The starting design was a 64-residue, three-helix minibinder modelled against a cyclic nucleotide-binding domain-containing protein from Aciditerrimonas ferrireducens.

Target sequence: MASTADLDLRQHWLFEGLSAKEERALRRVGSLRELPARSVLYEEGGPGDEMAVILEGTVAIRRNGRLLARVGPGDTVGELAVLDGEPRSASVVALTDLRLLTFPRRAVRDLLDQEPGLAGKLLAALARRLRDADRRAYD

Starting design: SLREYLFKALKFAKRYLVAREQGASDEEIDEARRQMKKAVREVVEYLEKNGGDKEVYDALKSLL

Backbone model:
Amino acid sequence: MASTADLDLRQHWLFEGLSAKEERALRRVGSLRELPARSVLYEEGGPGDEMAVILEGTVAIRRNGRLLARVGPGDTVGELAVLDGEPRSASVVALTDLRLLTFPRRAVRDLLDQEPGLAGKLLAALARRLRDADRRAYD
Amino acid sequence: SLREYLFKALKFAKRYLVAREQGASDEEIDEARRQMKKAVREVVEYLEKNGGDKEVYDALKSLL
């Protein structure tokens, strides 16, 4: 049985800068899901009505049958559809058993309207991740 | 609004990160970087005009 009681989202790089209050607010709008390997989380062309954060496991991102990426804990999937409202540009398929935190599009947008500092902290975390990626590329 | 600026910056920053991790062409990576910087600059300019969290501002400024 999955429970958010053992979850601290701030252990994931994306949420590292959140306050305890912000982490609770985010956990409250998210739904913990567990999916077995081979499940299709999102289908290319489908509606962009939610996003997910991977807590455990790995997914494959595919477009037109081509593997684009494998992503794992701390990564998000489906966030572009939440941001722009367009159909999904890729399929997302479980490669392993997954633990996910899923967020409906409306809930994400409402939360960010209510907590503007939260969106800023998420962006700062992504900025730090991008700086790290740039360093690795030139090392 | 600040929310829409932040969403746009999140979108383009993620697209740039993915382009780097997937081994996109240099031209694709450069275009993604330009789009990300444009979106981030809009957030930075908003924060300079309206105020905001200093840590967020400093992190975003470091991308420009």

The binder's first helix lay across a hydrophobic target surface that included L80, L83, L123, L126 and L130, with salt bridges around its edges. Its third helix rested against the target helix bearing G120, A124 and A127. All structures and binding effects described here were computed, not measured. Every mutation was made in the binder, on the best design so far.

## Candidate 1

The mutations were F7→I, K11→M, E21→A and V56→I. On the target, F7 had packed against L83, R109 and L112, K11 against L80 and V56 against G120, while E21 paired with R129.

Predicted affinity worsened. I56 still met target G120, but I7, M11 and A21 only grazed the surface. Lost packing and the missing salt bridge may both have contributed.

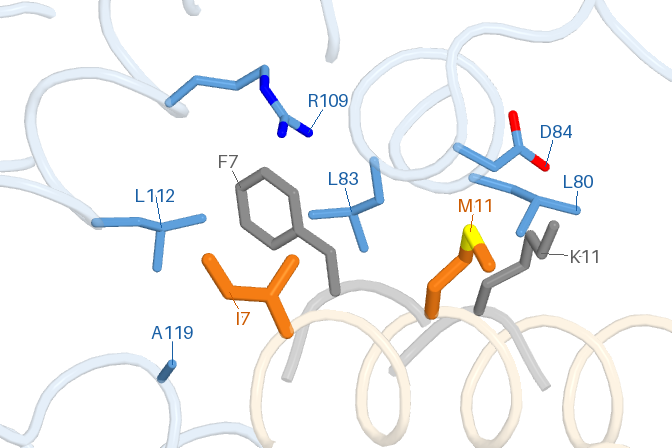
F7→I and K11→M near target L80, L83 and L112, with old side chains in gray, new ones in orange and target residues in blue. Dashes in these pictures mark polar contacts in a single prediction; only those that persist from model to model count as bonds in the text.

## Candidate 2

E55→Y replaced a third-helix residue that had no steady target contact.

The modelled complex appeared about as stable as before. Y55 packed on target A124, but binder F7 lost touch with target R109, and the mutation was not kept.

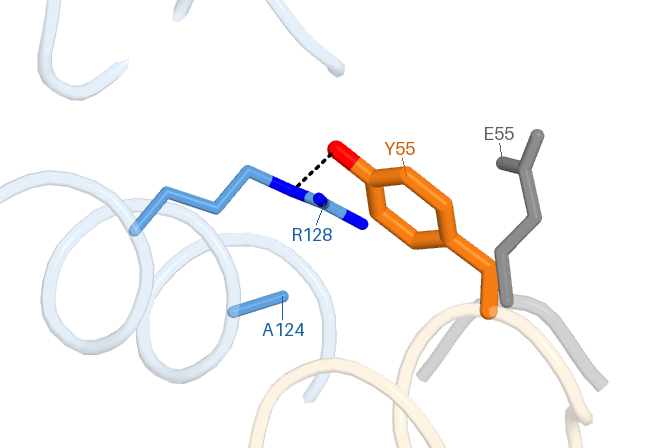
E55→Y beside target A124 and R128.

## Candidate 3

This candidate combined L6→I, R20→K, Q22→M and L60→W. L6 had touched target A119, R20 had paired with D134, Q22 had met L68 and A69, and L60 had rested on L123.

Once these were made, the predicted interaction was undermined. No reliable binding arrangement emerged, so contacts could not explain the decline.

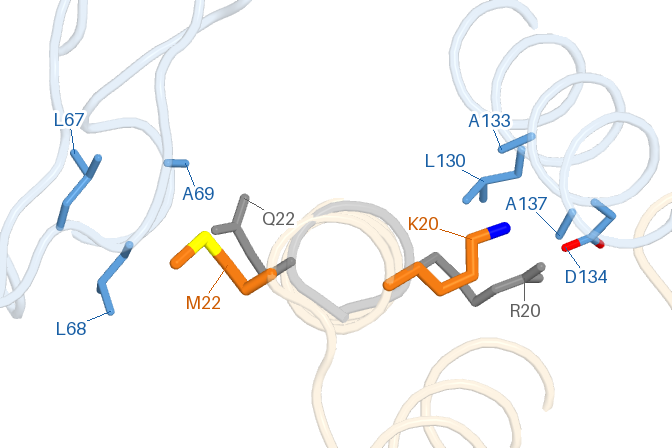
Q22→M and R20→K, laid onto the earlier design's pose, near target L68, A69 and D134.

## Candidate 4

R3→F, F7→A, V56→T and L64→N came together. R3 had formed a salt bridge with target D113, F7 had covered L83, R109 and L112, and V56 had met G120. L64 had no lasting contact.

With these applied, predicted binding went down. The binder's placement became uncertain, and no single mutation could be blamed.

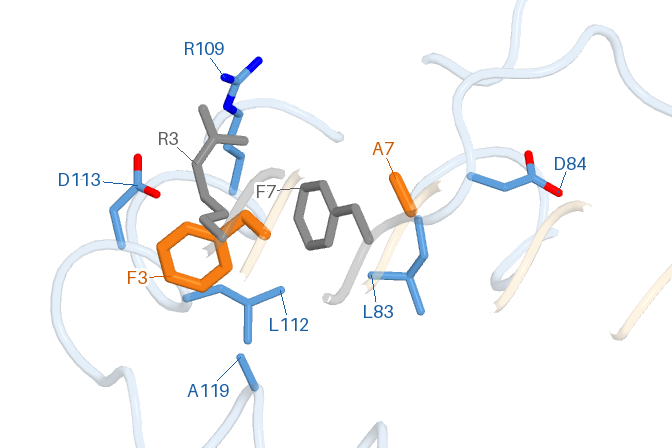
R3→F and F7→A near target L83, R109, L112 and D113.

## Candidate 5

The mutations were E4→K, F7→H, L17→V and R33→Y. F7 lay on the target's L83 patch and L17 on its R129 and L130, whereas E4 and R33 made no steady contact.

The resulting complex was predicted to be far looser and had no dependable geometry. Altering both packing residues at once may have been costly.

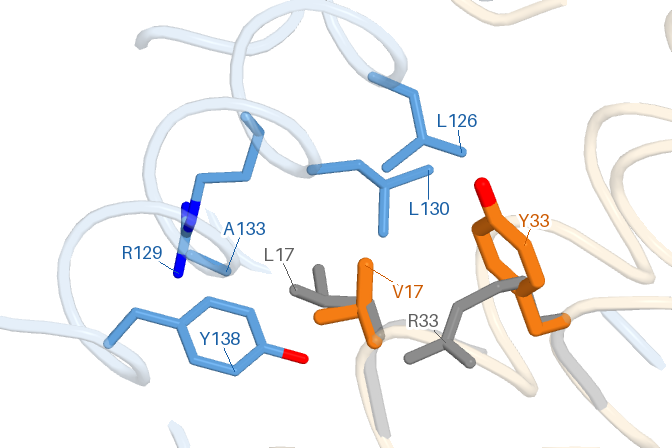
L17→V and R33→Y, laid onto the earlier design's pose, near target R129, L130 and Y138.

## Candidate 6

This candidate carried E4→D, L10→V, K14→L and R15→L. L10 had packed on target L83, L122 and L123. K14 had bonded to target T76 and E79, R15 had touched L80 and paired with D84, and E4 was unengaged.

The set produced roughly equivalent predicted binding and was not kept. V10 met target L123 and L126, L14 spread over E79, L80, L83 and L126, and L15 stayed on L80. New hydrophobic packing may have offset the lost salt bridges.

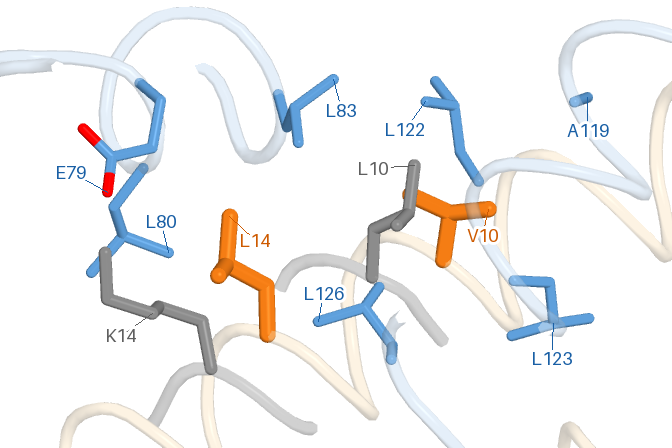
K14→L and L10→V among target E79, L80, L83, L123 and L126.

## Candidate 7

Q22→L changed a first-helix residue lying against target L68 and A69.

Predicted affinity was maintained. L22 touched only target L68, suggesting that hydrophobicity offered little at this edge. Q22 was retained.

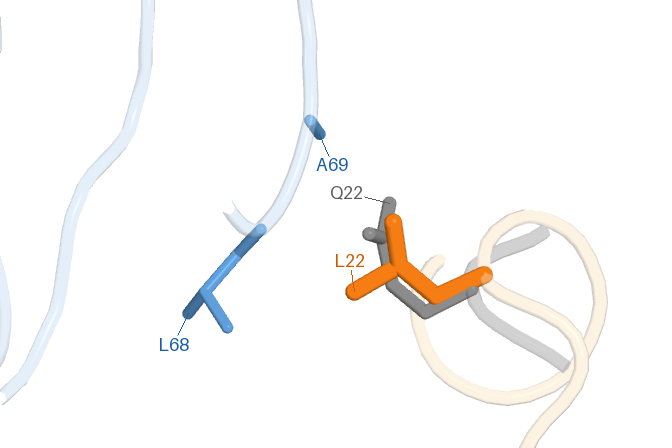
Q22→L beside target L68 and A69.

## Candidate 8

L10→F enlarged a central first-helix residue that had packed on target L83, L122 and L123.

Carrying it, the modelled complex appeared far more stable, and this became the best design so far. F10 reached target L14, L80, L83, D84, L122 and L126. The aromatic ring probably filled this leucine-lined pocket more completely than leucine had.

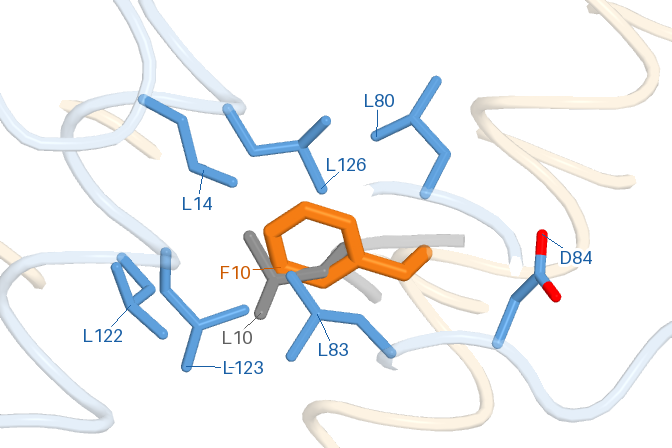
L10→F among target L14, L80, L83, L122 and L126.

## Candidate 9

The mutations were R3→F, E4→D, F7→S and R20→V. R3 had touched target L112 and paired with D113, and F7 had covered L83, R109 and L112. R20 had bonded to the target's A133 backbone and touched A137, while E4 was free.

Once they were made, the predicted interaction was strengthened, and the whole set was carried forward. F3 packed on target R105, R109 and L112, S7 hydrogen-bonded to R105 and the backbone of L83 and D84, and V20 lay on A133 and A137. F3 seemingly took over much of the old F7 patch, leaving serine to satisfy polar groups, although no mutation was tested alone.

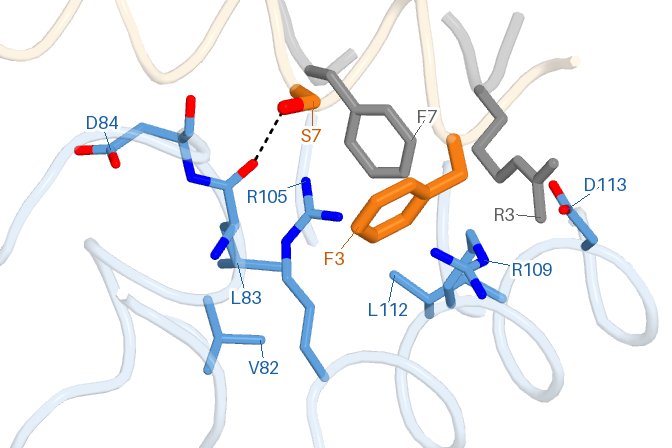
R3→F and F7→S near target L83, D84, R105, R109 and L112.

## Candidate 10

This candidate combined A9→G, L17→M, R33→K and A59→V. A9 had skimmed target L123 and L126, and L17 had packed on R129 and L130. R33 now paired with target D134 and touched Y138, while A59 made a backbone hydrogen bond with R131.

With these applied, predicted binding went down sharply, leaving no trustworthy placement. Glycine and valine both favor helices less than alanine does, but the cause was unresolved.

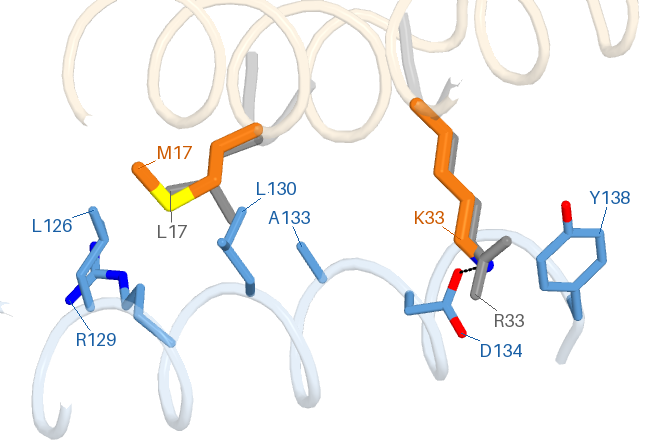
L17→M and R33→K near target R129, L130, D134 and Y138.

## Candidate 11

V56→T added a hydroxyl to a third-helix residue resting on target G120.

The predicted complex was likely no different in strength. T56 kept the packing and hydrogen-bonded to the target's G120 backbone, which perhaps only repaid the cost of burying a polar group. V56 was retained.

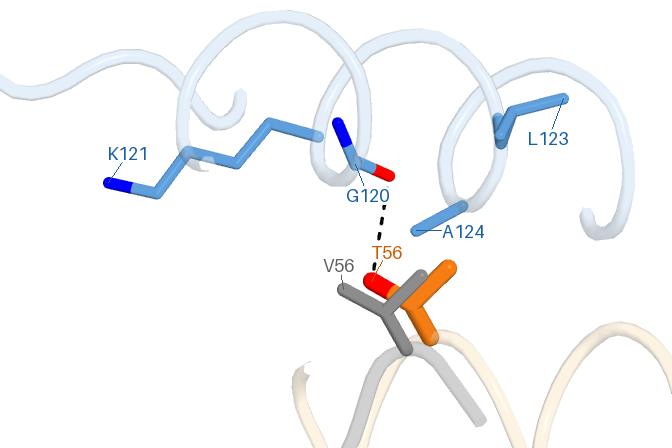
V56→T beside target G120, L123 and A124.

## Candidate 12

A9→Y and A59→M enlarged two alanines. A9 had lightly touched target L123 and L126, and A59 had a backbone hydrogen bond with R131.

The pair produced tighter predicted binding and was carried forward. Y9 packed on target L123, L126 and L130 and hydrogen-bonded to the backbone of L123 and A127. M59 covered target A124, A127 and R128. Both plausibly filled spare room along this helix, though their shares could not be separated.

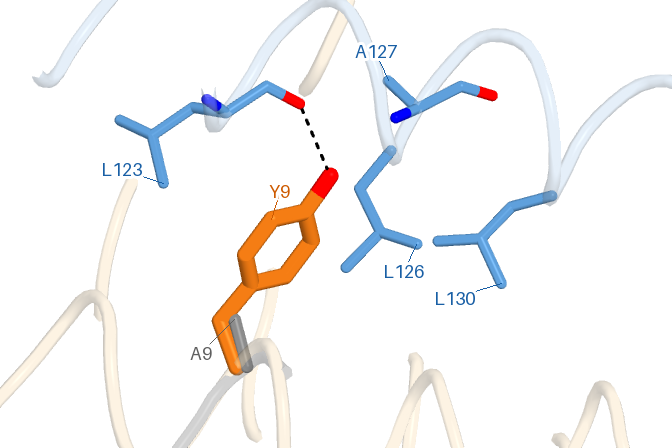
A9→Y against target L123, L126, A127 and L130.

## Candidate 13

The mutations were K14→R and R33→V. K14 had paired with target D84, and R33 had paired with D134 while leaning on Y138.

Predicted affinity worsened greatly, and the binder had no reliable position. Arginine preserved the charge at position 14, so the loss of R33's charge and reach was the likelier cause.

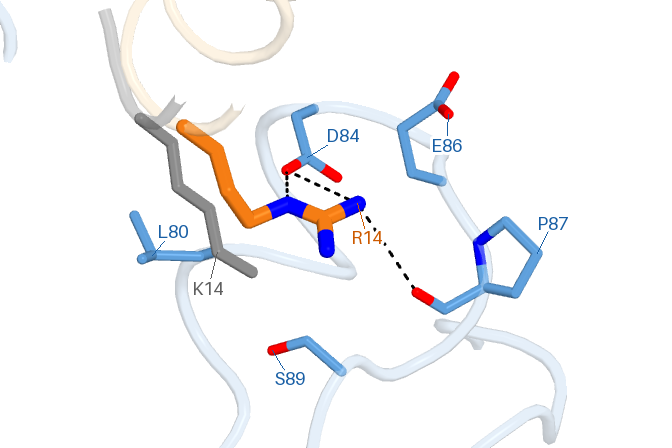
K14→R near target L80, D84 and E86.

## Candidate 14

D4→E came with A13→K. D4 now formed a salt bridge with target R109, and A13 sat against L126 and L130.

The modelled complex appeared far less stable, and its geometry was uncertain. A long, charged lysine probably fitted poorly against the target leucines, although D4→E may have contributed.

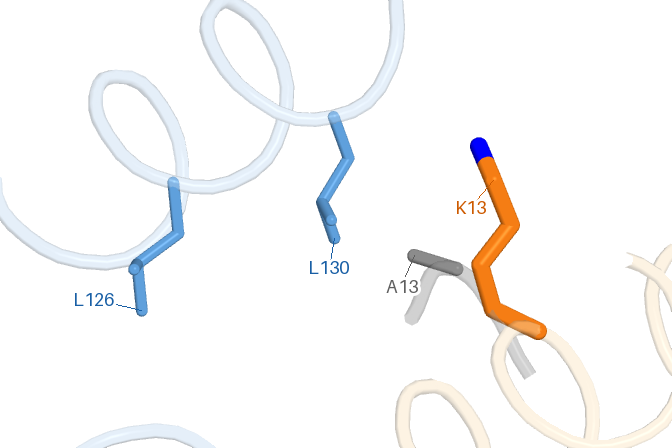
A13→K beside target L126 and L130.

## Candidate 15

This candidate carried L2→S and A13→L. L2 had packed on target P116 and A119, and A13 on L126 and L130.

Once both were made, the predicted interaction was badly undermined. S2 gave up the packing for a backbone hydrogen bond with target D113. L13 kept alanine's partners, but binder Y9 lost its contact with target L130 and its bond to L123. Crowding at position 13, lost packing at position 2, or both could have been responsible.

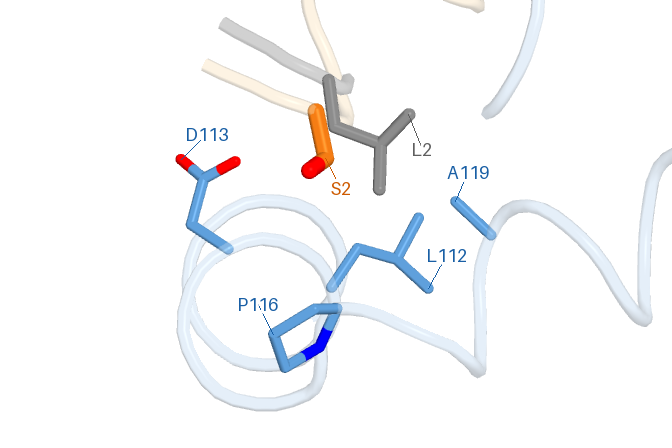
L2→S near target D113, P116 and A119.

## Candidate 16

L63→E changed a residue near the binder's C-terminus that had packed on target A127, L130 and R131.

With it applied, predicted binding went down steeply. E63 only brushed target A127 and L130 and formed no salt bridge with R131, while binder L6 and Y9 also lost contacts. The site apparently needed hydrophobic cover despite the nearby positive charge.

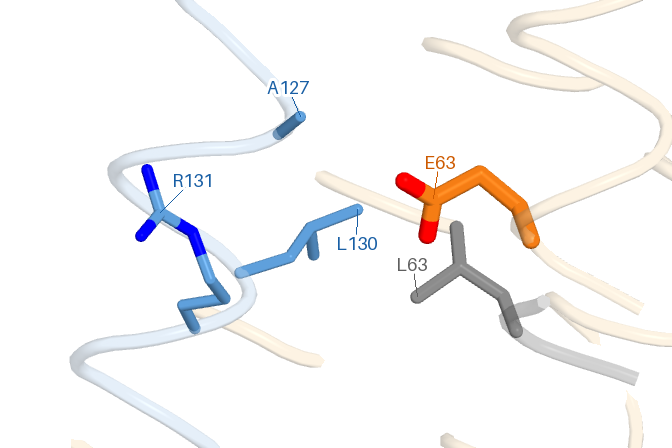
L63→E beside target A127, L130 and R131.

## Candidate 17

K14→R was made alone, at the lysine paired with target D84.

The predicted complex was likely about as tight as before, and K14 was retained. R14 preserved the salt bridge and also touched target L80 and E86. This tolerance pointed further to R33→V as the liability in candidate 13.

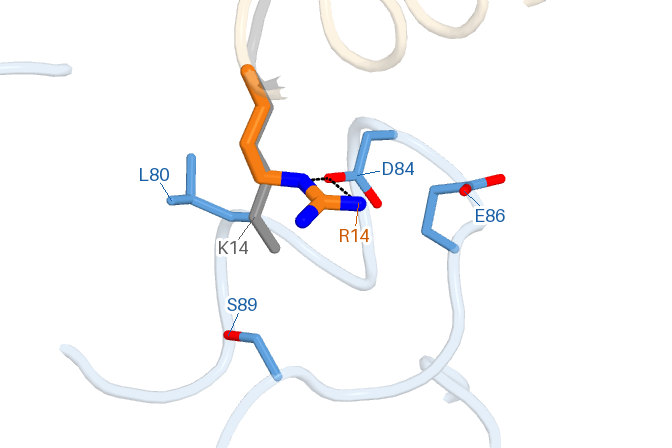
K14→R near target L80, D84, E86 and S89.

## Candidate 18

Y9→R replaced the tyrosine that covered target L123, L126 and L130 and bonded to that helix's backbone.

It produced far looser predicted binding. R9 made no steady target contact, and binder L6 and F10 lost some packing. Length alone was evidently not enough, probably because a charged side chain suited the leucine surface poorly.

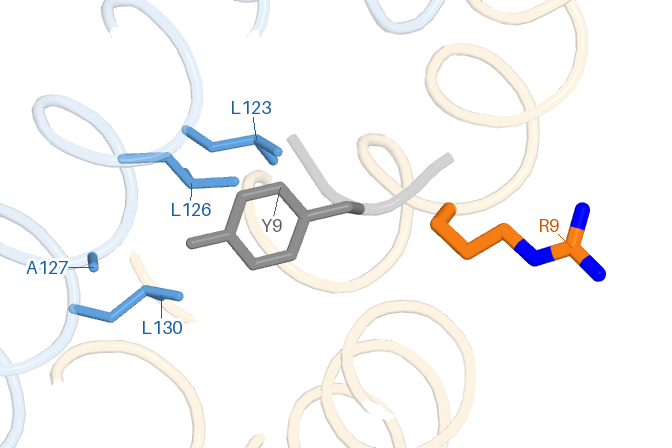
Y9→R near target L123, L126, A127 and L130.

## Candidate 19

The mutations were K11→E and Q22→E. K11 had formed a salt bridge with target E86, while Q22 no longer made steady contact.

Predicted affinity worsened. E11 placed a negative charge beside target E86, and this repulsion probably outweighed a new salt bridge between E22 and target R63.

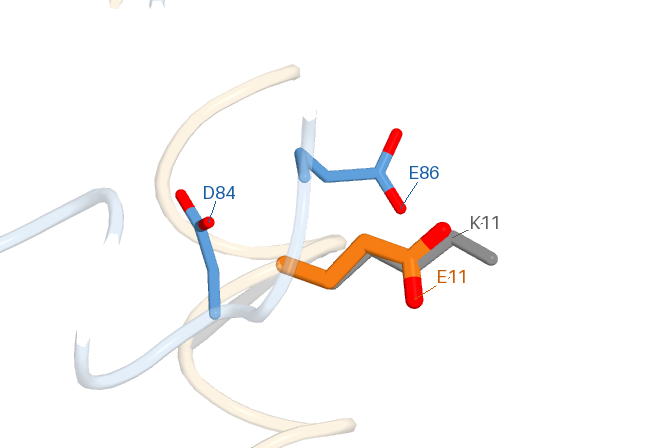
K11→E beside target D84 and E86.

## What the predictions favored

The best design overall was candidate 12, which had a confidently modelled interface and was predicted to bind far better than the start. It carried R3→F, E4→D, F7→S, A9→Y, L10→F, R20→V and A59→M.

Final design: SLFDYLSKYFKFAKRYLVAVEQGASDEEIDEARRQMKKAVREVVEYLEKNGGDKEVYDMLKSLL

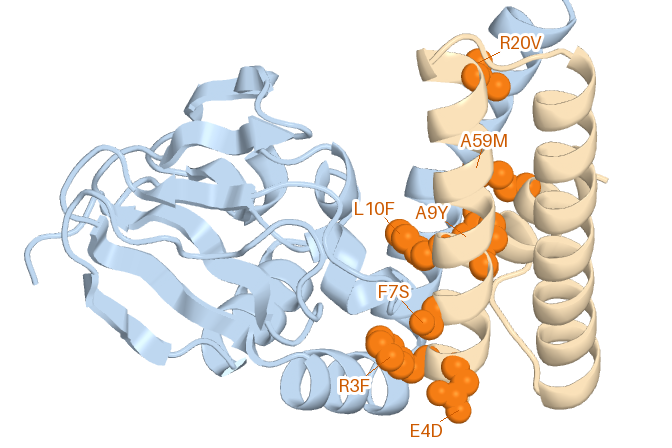
The whole final complex, with the target in pale blue, the binder in pale orange and side chains that differ from the start as orange spheres.

The predictions favored large nonpolar side chains over the target's leucine-rich surface. Mutations at single positions gave the clearest support for binder F10 in the pocket around target L83 and L122, Y9 along target L123 to L130, and L63 over target A127 and L130. Support for the neighboring binder residues came from combined mutations: leucine at 2 and 17, phenylalanine at 3 together with serine at 7, a small residue at 13, and methionine at 59.

Around this core, the predictions favored complementary charge, with binder K11, K14 and R33 facing target E86, D84 and D134, and binder D4 facing target R109. Lysine and arginine served about equally at position 14, and the single mutations at 22, 55 and 56 made little difference. The predictions disfavored charge at binder positions 9 and 63 and, less certainly, bulk at 13, an acid at 11 and the loss of arginine at 33.